Client: The target is a nucleic acid binding protein from Calothrix sp. PCC 7507.

Target sequence: MKYLFDSNILIYHLRGSLNQRGSDLILEGLTGEGAYSIISKIELLGFNQTPAEEQQARLFLSGLQELELTSDIAEQTIQLRKNYKIKLPDAAN

Starting nanobody, numbered sequentially: QVQLVESGGRLVQTGGSLRLSCAASGDTSRILVTGWFRQAPGKEREFVAAIRLSGGSTYYADSVAGRFTISRDNAKNTVALQMNSLKPEDTAIYYCAALSRRSESELSYYWGQGTQVTVSS

Modelled complex:
């Protein structure tokens, strides 16, 4: 697992608001070792969306690895977030 | 540009099996994920299953796990959904969907026209 995407990067991607660097990371995640936590899925899919946007979000997430929340996974998630931050101003339009 | 055409939908009995096929054409080398959604009468379209074309990993909705199998035939640019132990609640229009790389940094989503599956009691 190389990338762990939080809900903000996933939301910005689905809204078309990522800059080139953020978009490149998303594509690397879809072709390689991208993941998201079940918490980020809940936040993303609980966001106010049209049915079409939800369908696109679900297909998009199916291209990434879903991580269940366990004590070990929570610790790995903390460490990965420290190492793989995407600054929100740089990722947003 | 990618076009998706579903086939194989028909009337089957409860407990029966059916295989759906999704044929992709156009710029298929850029497809990253292919999946199936379904829409039952009076309900929202829901996710069913998907397969990553790199590595072939699969993902299923809880409602179909263990009964449906998604697979890819690379030689024909097709993705199949094998549906076993069918129930009346599986009755729906089934749509193929694809997530494709549009450019270096952009993604595009494509949908088929749908194929009707009806499971009689």

Consultant: All structures and binding changes here come from computational prediction, not laboratory measurement.

Client: What happens with S54I in CDR2 and L99P in CDR3?

Consultant: Predicted affinity decreases sharply, and the complex cannot be modelled reliably. S54 only grazes target T31, but L99 rests against the hydrophobic target residues L30, L59 and F60. Proline could remove that packing and distort the loop, though the changes are not separated. The starting nanobody remains the parent sequence.

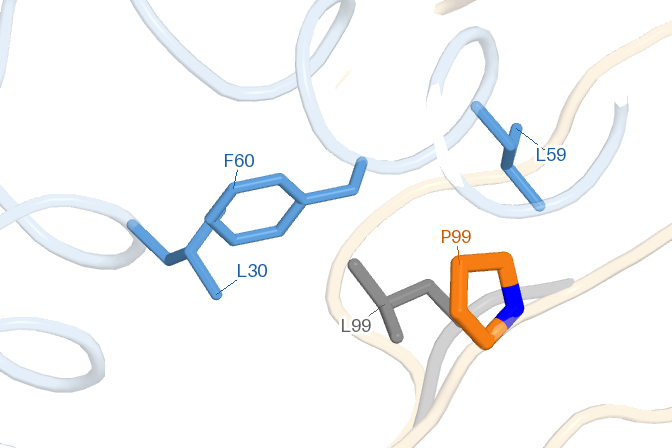
L99P overlaid on the parent's pose near target L30, L59 and F60, with the old side chain gray, the new one orange and target residues blue. Only one of the repeated predictions is pictured each time, with dashes for its possible hydrogen bonds; the text goes by what most predictions agree on, which may be fewer bonds.

Client: What about G35I in CDR1?

Consultant: This candidate is predicted to bind much worse, with no trustworthy placement on the target. G35 lies just beside target L59, where there may be no room for a branched side chain. Glycine stays.

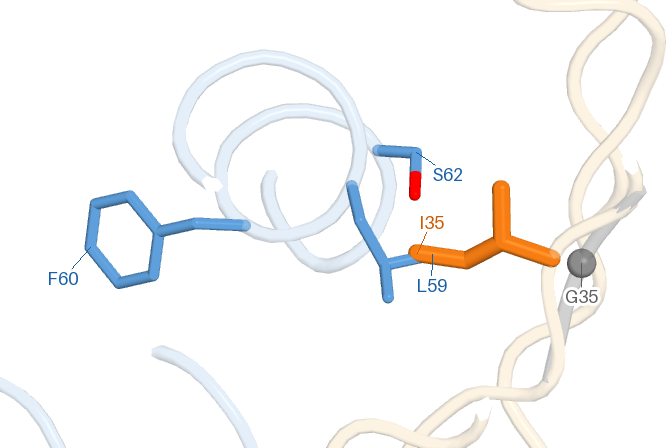
G35I overlaid on the parent's pose, with target L59, F60 and S62.

Client: And L32F in CDR1 with A98V in CDR3?

Consultant: Computed binding goes up, making this the parent sequence. L32 meets target L30, while the larger F32 covers L27 too, plausibly burying more hydrophobic surface. Position 98 only skims target L59 either way. Binder V33 also gains contact with target L59, S62 and G63, although binder R52 loses backbone hydrogen bonds. The credit belongs to the pair.

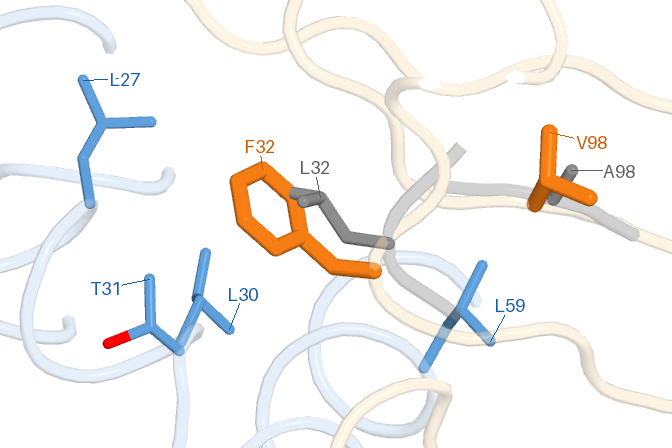
L32F and A98V, with target L27, L30, T31 and L59.

Client: How does F32L fare with S54P?

Consultant: Predicted affinity decreases, so neither is kept. Leucine retains target L30 but loses L27. Proline still touches target T31, but lacks the hydrogen bond that S54 makes to its backbone in the parent sequence. Either loss could matter.

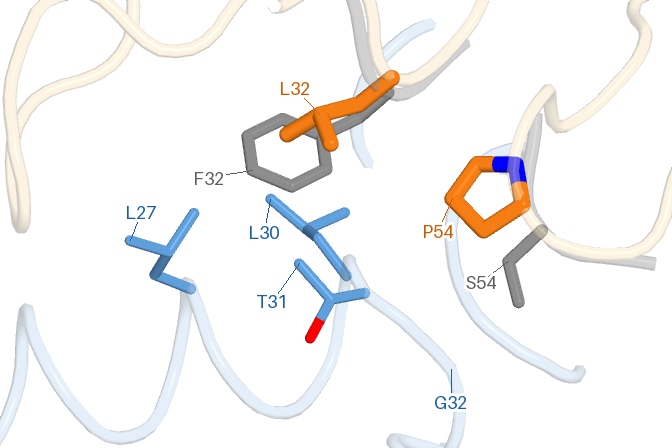
F32L and S54P, with target L27, L30, T31 and G32.

Client: What about A50K in CDR2 with S105L in CDR3?

Consultant: Computed binding falls steeply, leaving no dependable model of the complex. A50 sits close to target S62, and S105 brushes target Q20, S23, D24 and L27. A long, charged lysine may not fit where alanine does, but that is an inference. Both are dropped.

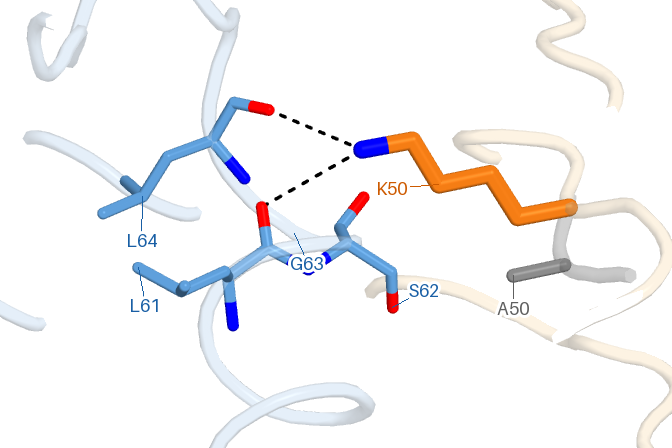
A50K, with target L61, S62, G63 and L64.

Client: Suppose S105L comes with Y109F, also in CDR3?

Consultant: The candidate is predicted to bind worse and is set aside. L105 gains contact with target Q20. F109 keeps target Q56 and L59, but loses F60 and, lacking a hydroxyl, the hydrogen bond to target H13. Which change costs more is unresolved.

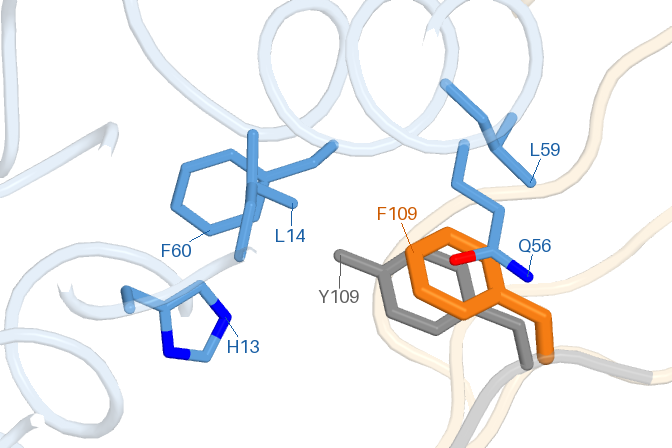
Y109F, with target H13, L14, Q56, L59 and F60.

Client: And F32D with S105Q?

Consultant: There is a large decrease in predicted affinity, and both are discarded. Q105 reaches target Q20, but D32 gives up the ring's contacts with target L27 and L30. A carboxylate is a poor partner for leucines, making it the likelier cause.

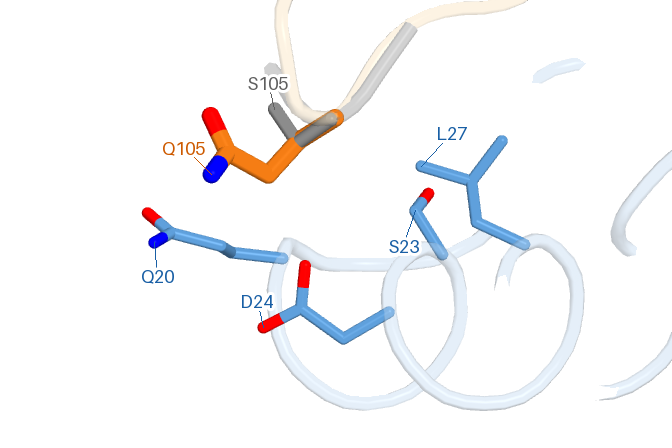
S105Q, with target Q20, S23, D24 and L27.

Client: What does E106R do in CDR3?

Consultant: Computed binding is about unchanged, so E106 stays. Both side chains only brush target L27, which suggests that charge matters little here.

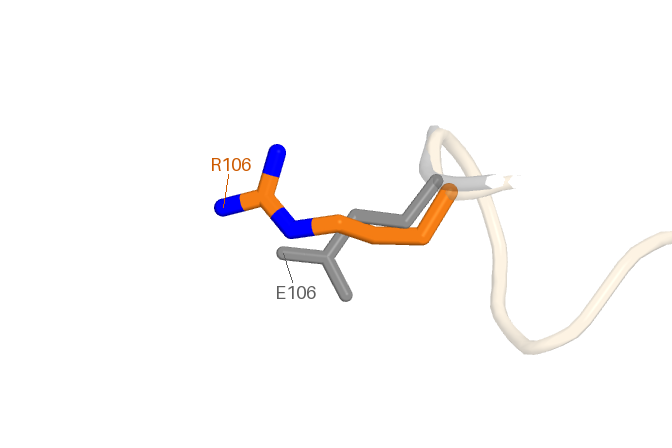
E106R, with no target residue close enough to draw.

Client: And L107H, next along the loop?

Consultant: Predicted affinity decreases. L107 nestles against target H13, L27 and L30. Histidine adds a hydrogen bond to H13 but loses L30, while binder Y109 loses its own bond to H13 and its contact with target F60. This spot seems to prefer a nonpolar side chain, and leucine stays.

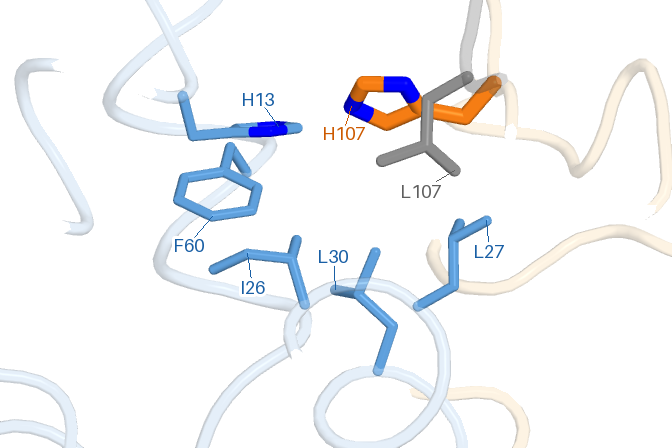
L107H, with target H13, I26, L27, L30 and F60.

Client: What about R102K in CDR3?

Consultant: It makes no real difference to computed binding and is not adopted. Both residues are positively charged, and neither holds a lasting contact with the target.

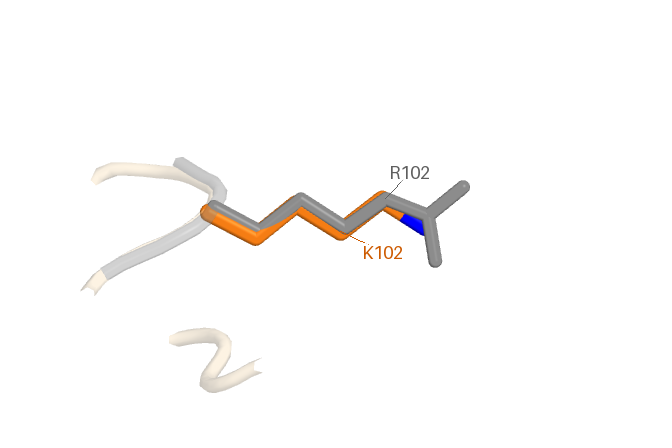
R102K, with no target residue close enough to draw.

Client: How does Y109T fare?

Consultant: It is predicted to bind about equally well. Tyrosine hydrogen-bonds to target H13 and lies against Q56, L59 and F60, whereas threonine merely grazes L59. Binder R52 gains a bond to the backbone of target L64, but the contacts do not clearly explain the tolerance. Y109 stays, although its hydrogen bond appears dispensable.

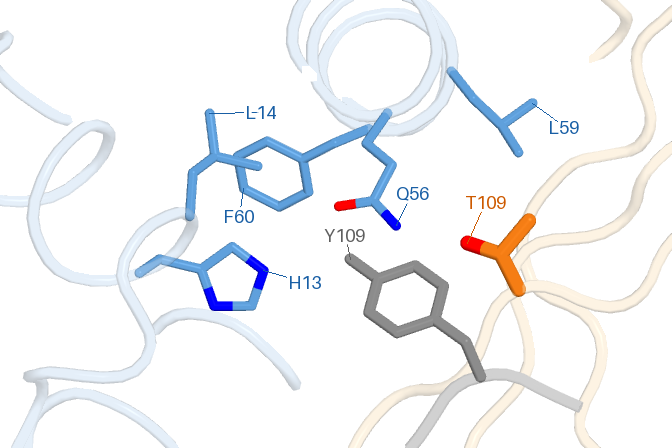
Y109T, with target H13, L14, Q56, L59 and F60.

Client: What about V33L in CDR1 with S105N?

Consultant: Computed binding goes down a long way, and neither is kept. V33 fits against target L59, S62 and G63, while leucine keeps only L59, which binder L99 no longer contacts. N105 picks up target Q20. The longer leucine may disturb a close fit, though asparagine could contribute.

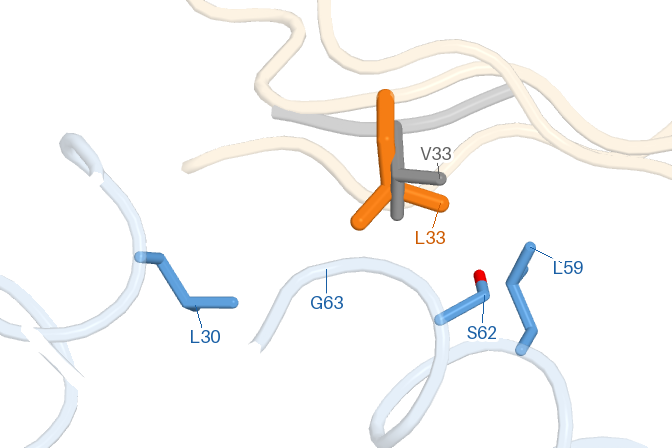
V33L, with target L30, L59, S62 and G63.

Client: And G55S in CDR2 with S108A in CDR3?

Consultant: Predicted affinity holds steady, as does the parent sequence. Neither binder position engages the target consistently, before or after.

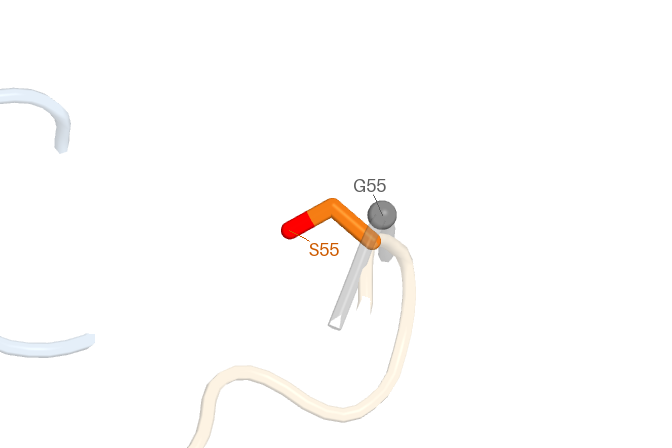
G55S, with no target residue close enough to draw.

Client: What does S105H do alone?

Consultant: Predicted affinity increases, and this becomes the parent sequence. Serine only brushes the target helix, whereas histidine lies against target Q20 and D24 and hydrogen-bonds to D24. A ring that can donate a hydrogen bond suits a carboxylate, which probably explains the gain.

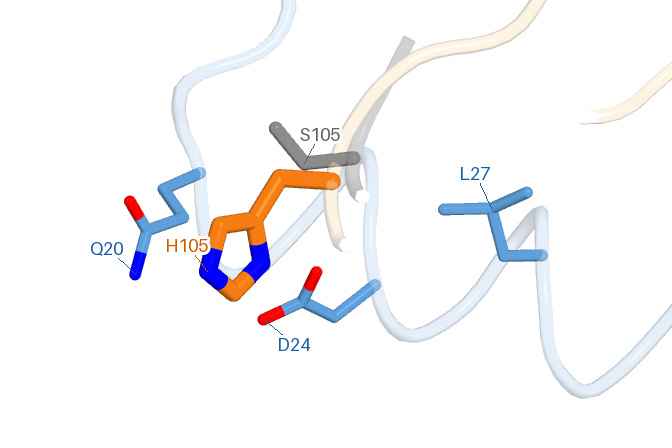
S105H, with target Q20, D24 and L27.

Client: And E104P beside it?

Consultant: Computed binding is essentially level, so E104 stays. Both residues only skim target D24 and L27, and the loop apparently accommodates proline.

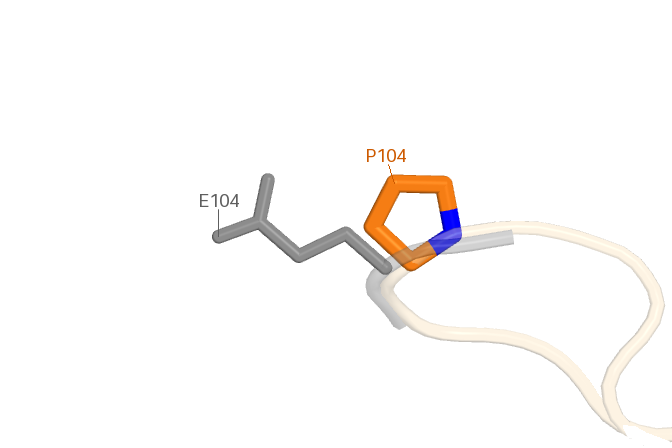
E104P, with no target residue close enough to draw.

Client: What about F32V with E106I?

Consultant: This candidate is predicted to bind far worse and is dropped. Valine keeps target L30 but not L27, and binder V33 loses target S62 and G63. I106 lacks even glutamate's light touch on target L27. Shrinking residue 32 is a plausible cause, though not an isolated one.

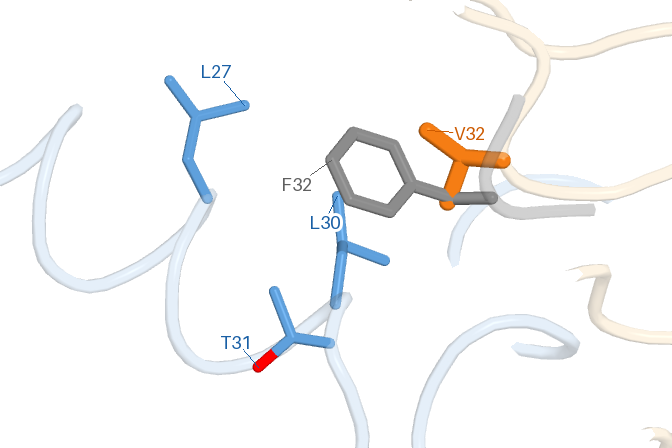
F32V, with target L27, L30 and T31.

Client: And F32L with V98A, restoring both starting residues?

Consultant: Computed binding goes down, so F32 and V98 stay. Residue 32 again loses target L27, and binder V33 loses target S62 and G63. Residue 98 skims target L59 as before. This supports the pair's value without dividing the credit.

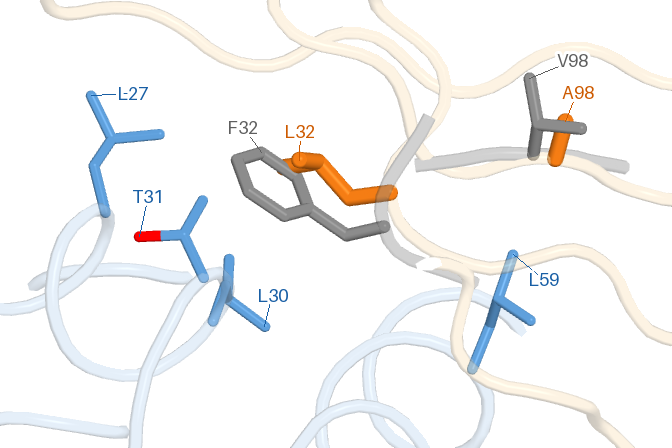
F32L and V98A, with target L27, L30, T31 and L59.

Client: How about G55D with E106W?

Consultant: The candidate is predicted to bind better and becomes the parent sequence. Where glutamate only grazes target L27, tryptophan spreads across target L18, N19, Q20 and S23, and the backbone of binder H105 gains a hydrogen bond to S23. D55, like glycine, makes no lasting contact. The broad ring is the likelier contributor, although the changes come together.

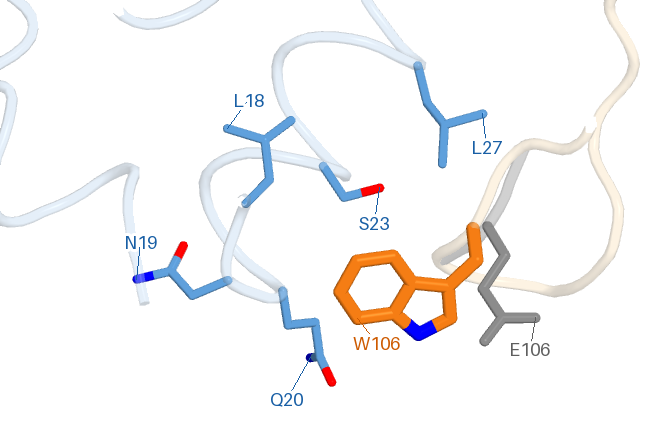
E106W, with target L18, N19, Q20, S23 and L27.

Client: What does V98L do?

Consultant: Predicted affinity is about the same, so V98 stays. Leucine, like valine, only skims target L59.

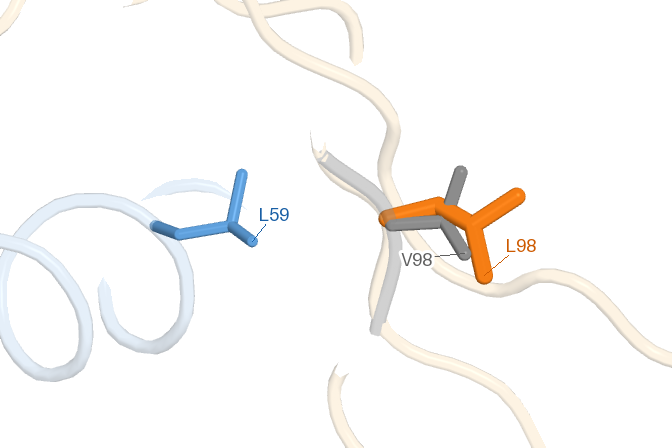
V98L, with target L59.

Client: Which design comes out best overall?

Consultant: The one carrying L32F, G55D, A98V, S105H and E106W. It is predicted to bind far better than the start, with a confidently modelled interface.

Its sequence: QVQLVESGGRLVQTGGSLRLSCAASGDTSRIFVTGWFRQAPGKEREFVAAIRLSDGSTYYADSVAGRFTISRDNAKNTVALQMNSLKPEDTAIYYCAVLSRRSEHWLSYYWGQGTQVTVSS

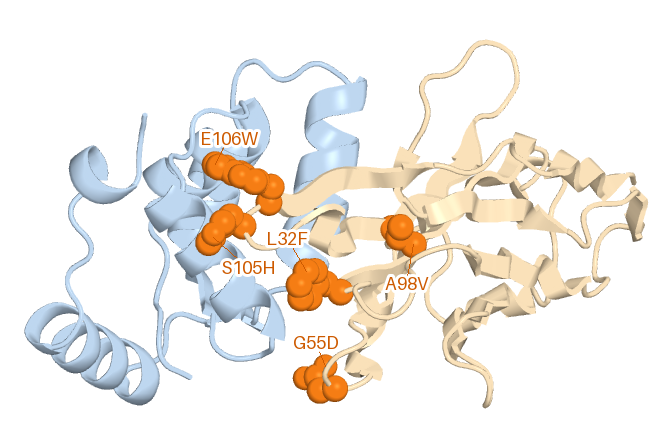
The final complex, with the target pale blue, the binder pale orange and side chains that differ from the start as orange spheres.

Client: What does this target want from a binder?

Consultant: The predictions favor nonpolar cover for the target's helical patch of L27, L30, L59 and F60, supplied by an aromatic ring at binder position 32, a compact valine at 33 and leucines at 99 and 107. Near target L18 to D24, they favor histidine at binder 105, bonding to D24, and probably tryptophan at 106.

Binder R52 bonds to the target backbone at S62 and L64. Framework residues F37, R45 and W111 meet target Q55, while binder F47 meets target R58, though none of these is varied. Binder positions 102, 104 and 109 tolerate the changes tried, as does 98 with leucine.

The predictions argue against bulk at binder 35 and histidine at 107. Less certainly, because the evidence comes from paired changes, they disfavor a smaller or charged residue at 32, leucine at 33, lysine at 50 and proline at 99.